The target is an HPt domain-containing protein.

Target sequence: MSQDQEWLVRLQFLEEAQEYLSTMESELLGLSSKGVTQEGYNSILRAAHSIKGGSALMGFAELSQVAHRLEDFFKVLRAGSSS

Starting nanobody, numbered sequentially rather than by an antibody scheme: QVQLVESGGGLVQAGGSLRLSCAASGFTIRDKVMYWYRQAPGKEREWVAAIITILGIAEYADSVKGRFTISRDNAKNTVYLQMNSLKPEDTAVYYCYVKRGGEYWGQGTQVTVSA

Here is the predicted structure of the unmutated complex.
């Protein structure tokens, strides 16, 4: 396995992470103005979990730590919004 | 029209510093991953650094970690590469890059590090 193939996978992951982060931002904007459903929270948490795990695997420690903090933050928000 | 224009390259002695700029137009960098690549004579183009611009999260190739810093200014639609502790092996043309439907490269800026 060449380093070039491993690197292409890492770059593709960064593109996916950026898209997940943009989606999370849109959900947060919705939360501040109109609320987020339980399924919205679950979608954000799945995205945060995927970024955390993939970042750790790819050696992107800073991104993994950010995703972990986001995951923890949204778990708190989801628990507080249950009816 | 997407356009990337690099600047800031030049001749510097080993151990020196340079700061590269990449001015983007035709799109906003805020919603993209922005990249620096470099190509040394006779070598394949290689990745140097990336920034996830929405949060300013940076990632680096092992060969430049601790010496190079990528940053952005979303208001100026510009990405920077601060290069410290330069070595002769950093000599290359440095390219700014973005993927948005297609691949877009700047013209590149030459960095030459003398012993």
């Amino acid at each position: 396995m060449s380093q070039d193939q491993e690197w292409l996978v890492r770059l593709q992951f960064l593109e996916e992470a950026q898209e997940y982060l943009s989606t999370m931002e849109s959900e947060l904007l919705g939360l501040s103005s109109k609320g987020v459903t339980q399924e919205g929270y679950n979608s954000i948490l799945r995205a945060a979990h995927s970024i955390k795990g993939g970042s750790a695997l790819m050696g992107f420690a800073e991104l993994s730590q950010v995703a972990h903090r986001l995951e923890d933050f949204f778990k708190v928000l989801r628990a507080g919004s249950s009816s | 029209q997407v356009q990337l224009v690099e600047s800031g390259g030049g001749l510097v002695q080993a151990g020196g510093s340079l700061r590269l700029s990449c001015a983007a137009s035709g799109f906003t960098i805020r919603d993209k991953v922005m990249y620096w690549y470099r190509q040394a004579p006779g070598k394949e183009r290689e990745w140097v650094a990336a920034i996830i611009t929405i949060l300013g999260i940076a990632e680096y190739a092992d060969s430049v970690k601790g010496r190079f810093t990528i940053s952005r200014d979303n208001a100026k639609n510009t990405v920077y590469l601060q290069m410290n502790s330069l070595k002769p092996e950093d000599t290359a043309v440095y390219y700014c890059y973005v993927k948005r439907g297609g691949e877009y490269w700047g013209q590149g800026t030459q960095v030459t590090v003398s012993a």

All structures and binding effects here are predictions, not measurements, and may be mistaken.

Under Y35S and L55Y, predicted binding to the target is far worse than for the starting design, which remains the reference. In that design, the binder's Y35 in CDR1 rests against target L11 and hydrogen-bonds to target E15, while L55 in CDR2 meets target L21. Serine probably cannot span the gap that tyrosine fills, but the variant has no reliable bound structure, and either replacement could be responsible.

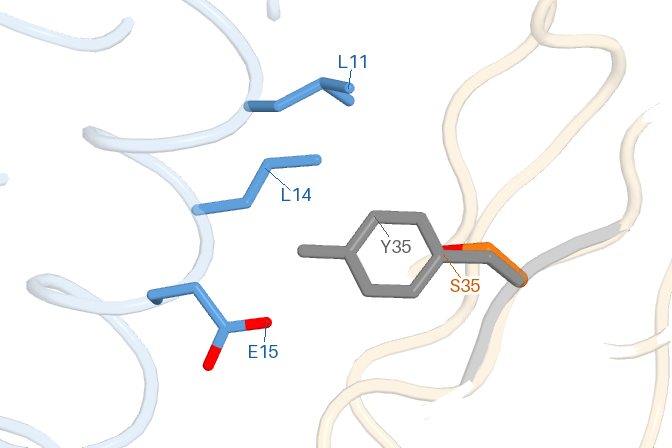
Y35S is overlaid on the reference pose, with the old side chain gray, the new one orange and target L11, L14 and E15 blue. Here and below, any dashes link polar atoms that lie close in one sampled model; some don't hold up in repeat predictions, and the text doesn't count them.

For A50Q with K99R, the takeaway is that predicted binding deteriorates sharply. The binder's A50 in CDR2 only grazes target L14, as K99 in CDR3 does target E15. Arginine preserves the positive charge, whereas glutamine brings a larger, polar group toward a leucine. That mismatch is a plausible cause, though the variant cannot be placed with confidence and the two effects cannot be separated. Neither replacement is kept.

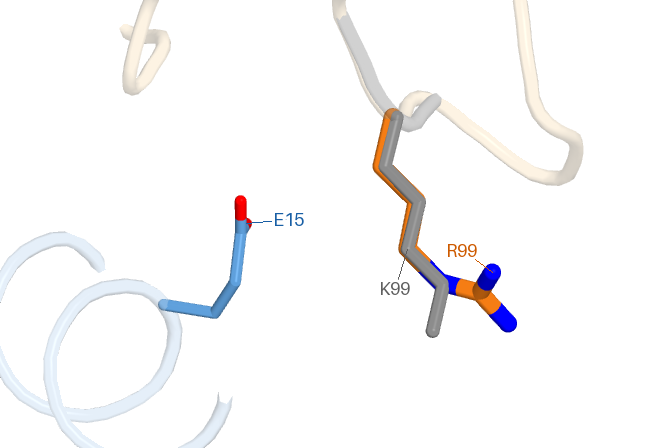
K99R is overlaid on the reference pose beside target E15.

Once Y35I and E59L are introduced, the modelled interaction weakens greatly, and both are dropped. Isoleucine lacks the hydroxyl with which the binder's Y35 can bond to target E15, and leucine removes the charge of E59, a CDR2 residue lying against target F60. No dependable pose shows which loss matters, but greater hydrophobicity alone is evidently not enough.

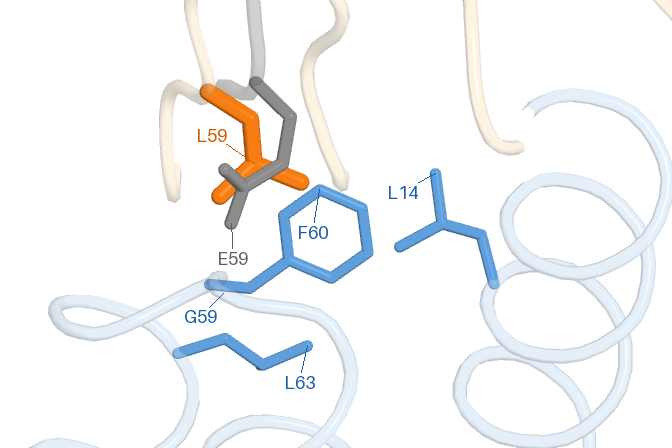
E59L is shown with target L14, G59, F60 and L63.

The design carrying V33H and I57M is predicted to bind much less tightly than the reference, which stands. The binder's V33 in CDR1 sits against target E15 and Q18, and I57 in CDR2 against target E62, L63 and V66. Both are compact, branched residues that a ring or a longer, flexible chain may imitate poorly, although the new contacts are uncertain.

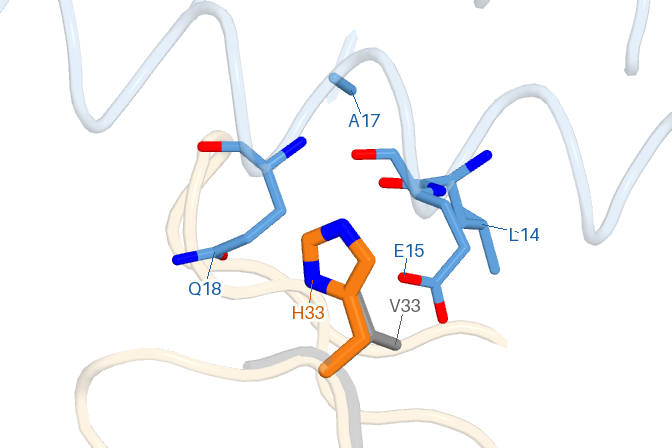
V33H is overlaid on the reference pose near target L14, E15, A17 and Q18.

Under I52L and I54T, both in CDR2, computed binding is better, and this design becomes the reference. Where I52 meets only target L63, L52 also reaches target A17, Q18 and L21, suggesting that leucine's shape fits better between the helices. T54 retains the contacts with target L21 and E25 and turns simple packing against target Q18 into a hydrogen bond.

Elsewhere, the binder's T53 backbone bonds to target Q18, and its E59 to the backbone of target L63. Against these gains, binder L55 eases away from target L21, and binder D31 approaches the like-charged target E25. The net benefit belongs to the pair of replacements.

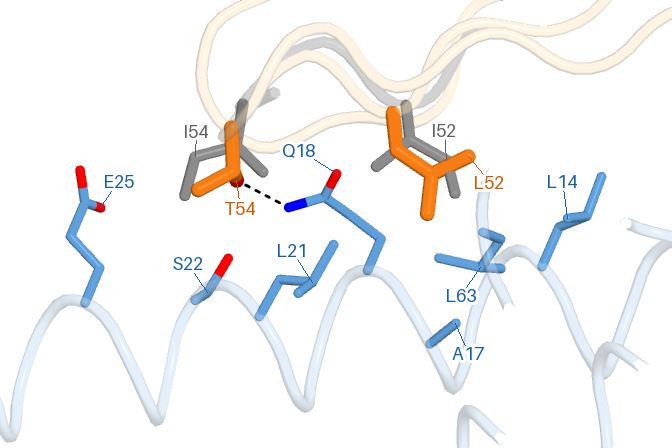
I52L and I54T are shown with target A17, Q18, L21, E25 and L63.

With R30S and T54L, the upshot is that predicted binding holds steady, so the reference is unchanged. Serine gives up the salt bridge from R30 in CDR1 to target E25. L54 still touches target L21 and E25, but the hydrogen bonds from binder positions 53 and 54 to target Q18 disappear. The close approach of binder D31 to target E25 also ends, and relief of that repulsion may offset the losses.

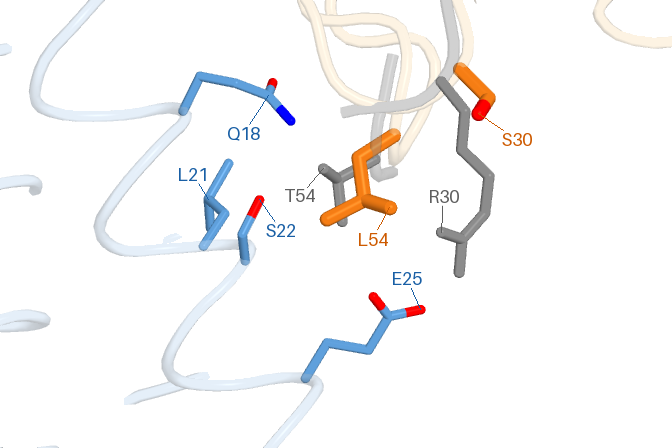
T54L and R30S are shown with target Q18, L21, S22 and E25.

Once L55F is introduced, the predicted interaction weakens severely, and leucine is retained. In this reference, the binder's L55 only brushes target L21, V66 and L70. A larger hydrophobic group might seem suited to such a patch, yet no convincing complex emerges, and the contacts do not explain why.

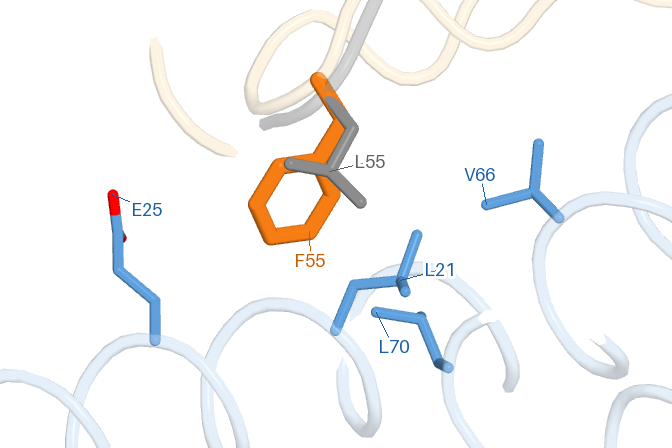
L55F is overlaid on the reference pose near target L21, E25, V66 and L70.

The L52D variant is expected to bind far less tightly than the reference and is set aside. The binder's L52 nestles among target A17, Q18, L21 and L63. Although the variant's pose is unresolved, aspartate here would probably have to shed water and bury its charge in largely nonpolar surroundings.

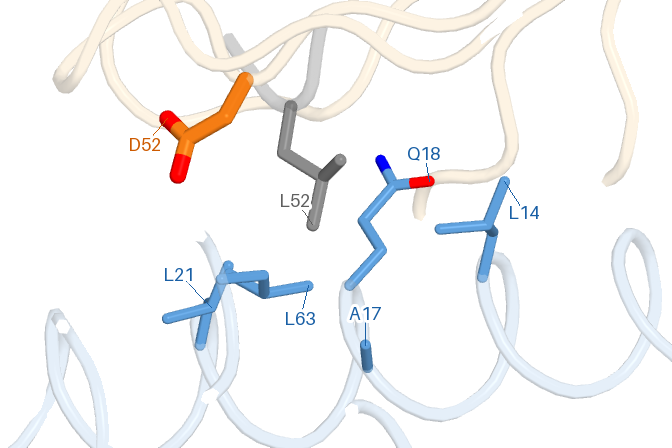
L52D is shown with target L14, A17, Q18, L21 and L63.

Under E59R, modelled binding is much worse, so glutamate stays. The binder's E59 lies against target F60 and hydrogen-bonds to the backbone of target L63. A carboxylate can accept bonds from backbone NH groups near the start of a helix. Arginine, a positively charged donor, cannot play that role, which may be why no clear binding mode is found.

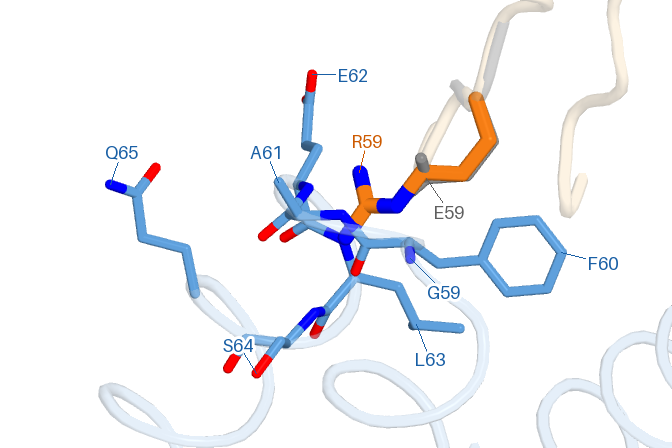
E59R is overlaid on the reference pose beside target G59 through Q65.

For A50L with R100Q, the takeaway is that predicted binding improves, and both replacements enter the reference. L50 lightly touches target F60 as well as L14, while position 100 in CDR3 makes no lasting target contact as either residue.

The surrounding interface shifts. Binder Y35 gains packing with target L14, binder D31 bonds to target S22, and binder L55 meets target E25. Meanwhile, target E15 loses its contact with binder V33 and its hydrogen bond to Y35, and target A17 parts from binder L52. The gain may reflect this reseating and cannot be assigned to either replacement alone.

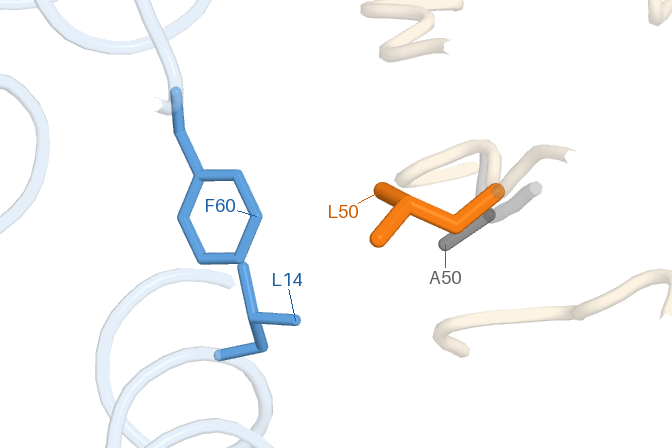
A50L is shown with target L14 and F60.

Once L55F is introduced into this reference, the computed interaction strengthens, and the replacement is carried forward. Whereas L55 rests against target E25, F55 spans target L21, E25 and L70. Binder L52 gains target L14, and the bond from the binder's T53 backbone to target Q18 registers again, although binder I57 loses contact with target L21.

The same replacement is strongly unfavorable before A50L and R100Q. Their adjustment of the interface may make room for the ring, which illustrates how a replacement's effect depends on its background.

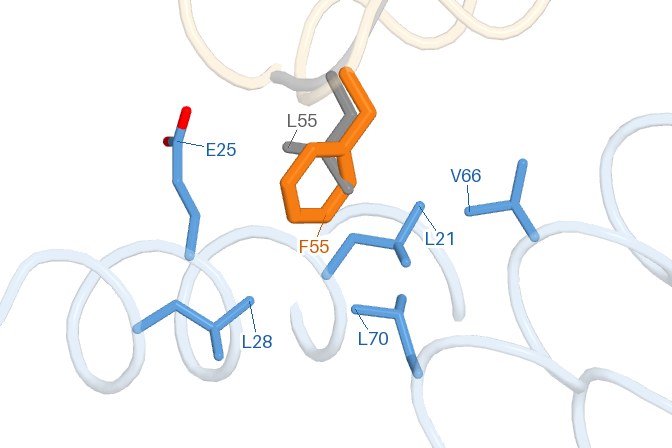
L55F is shown with target L21, E25, L28, V66 and L70.

The L52A design is predicted to bind much more weakly than the reference and is discarded. The binder's L52 now bridges target L14, Q18, L21 and L63. The variant yields no trustworthy pose, but alanine's single methyl group would presumably leave a cavity in the middle of the interface.

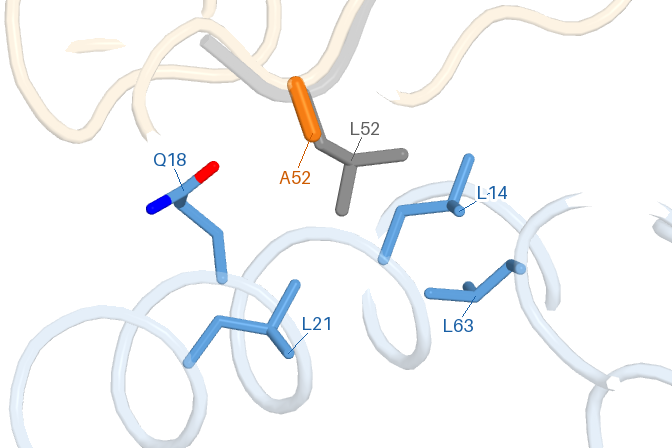
L52A is overlaid on the reference pose among target L14, Q18, L21 and L63.

Under F55Y, predicted binding is far worse, and phenylalanine is kept. The only addition is a hydroxyl on the binder ring that contacts target L21, E25 and L70. It may be crowded or lack a hydrogen-bond partner near the leucines, though the variant's placement is too uncertain to tell.

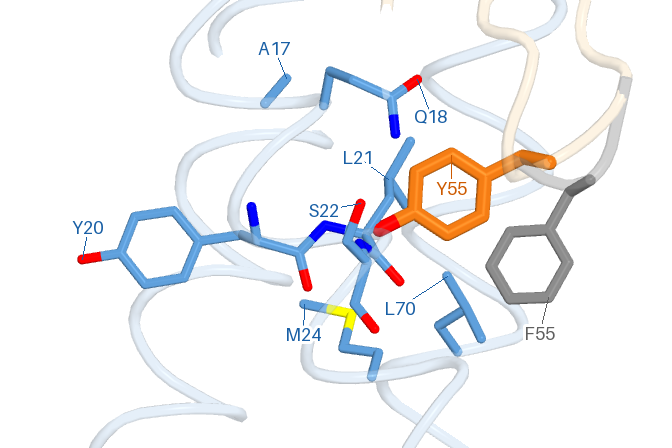
F55Y is shown with target Q18, Y20, L21, M24 and L70.

With Y97F, the result is that computed binding stays about level, and the reference keeps tyrosine. Either ring at this CDR3 position merely skims target L11, so the hydroxyl appears to contribute little.

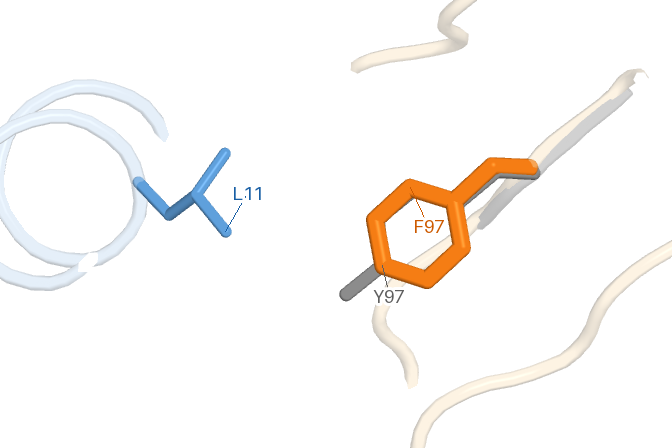
Y97F is shown beside target L11.

Once D31Q and K32N are introduced in CDR1, the modelled interaction weakens, and neither is adopted. Q31 removes the like-charge pairing with target E25 and still touches target S22, but loses the hydrogen bond that D31 makes to it. Binder position 32 grazes target Q18 either way, while the binder's T53 backbone loses its bond to Q18. The lost bonds may outweigh the relief from repulsion.

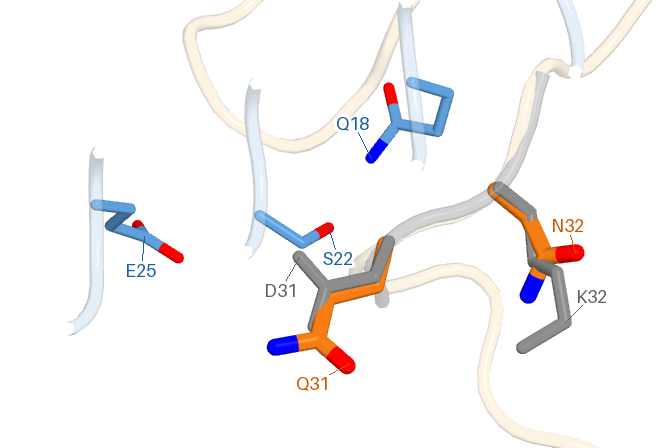
D31Q and K32N are shown with target Q18, S22 and E25.

The L52Y variant is expected to bind far less tightly than the reference, so leucine remains. Tyrosine is probably too bulky for the space bounded by target L14, Q18, L21 and L63, although no reliable structure confirms this. Together with the aspartate and alanine designs, it suggests a site that selects for both size and nonpolar character.

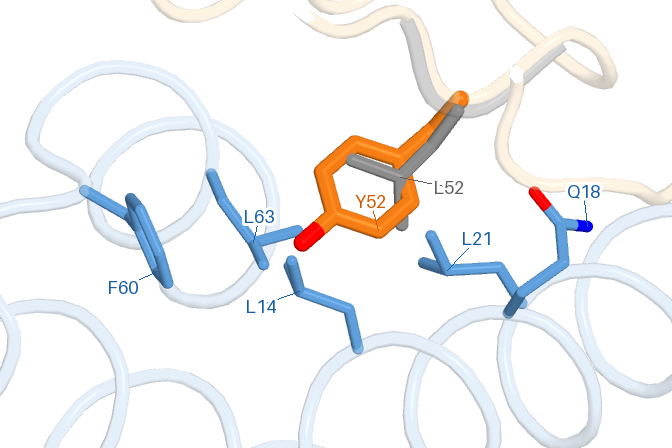
L52Y is overlaid on the reference pose among target L14, Q18, L21, F60 and L63.

The best design overall carries A50L, I52L, I54T, L55F and R100Q. Its interface is modelled with confidence, and it is predicted to bind far better than the starting nanobody.

Final sequence: QVQLVESGGGLVQAGGSLRLSCAASGFTIRDKVMYWYRQAPGKEREWVALILTTFGIAEYADSVKGRFTISRDNAKNTVYLQMNSLKPEDTAVYYCYVKQGGEYWGQGTQVTVSA

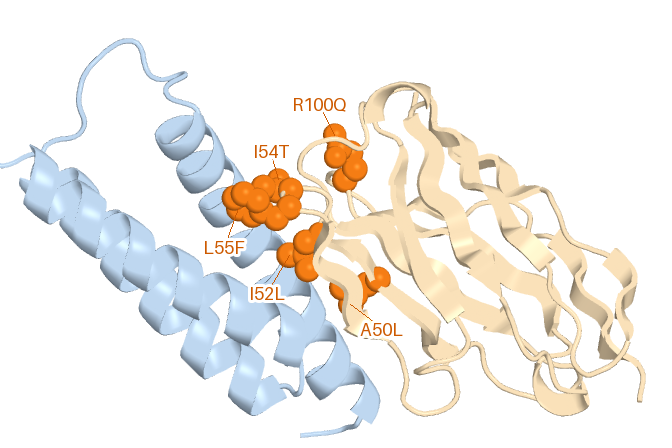
The final complex shows the target in pale blue and the binder in pale orange, with side chains that differ from the start as orange spheres.

For this target, the predictions favor a closely fitted hydrophobic core supplied mainly by CDR2. Leucine at binder position 52 sits among target L14, Q18, L21 and L63, flanked by binder L50 against target L14 and binder I57 against target E62, L63 and V66. Phenylalanine at 55 extends the core to target L70, but is favored only in the background containing L50 and Q100. The binder's V33, Y35 and W47 continue the packing along the helix bearing target L14, L11 and W7.

Around this core, the favored design has well-placed polar groups. Binder E59 bonds to the backbone of target A61, E62 and L63, while binder D31, T54 and the T53 backbone between them engage target Q18 and S22. Binder Y37 bonds to target W7, and binder K99 forms a salt bridge with target E15, though neither is tested alone. There is some latitude at binder position 97, and at 30 and 54 when changed together.

The predictions disfavor aspartate, alanine or tyrosine at binder position 52, a ring hydroxyl at 55 and charge reversal at 59. They also advise caution in replacing binder D31, V33, Y35 or I57, or placing a polar side chain at 50, although that evidence comes only from paired replacements.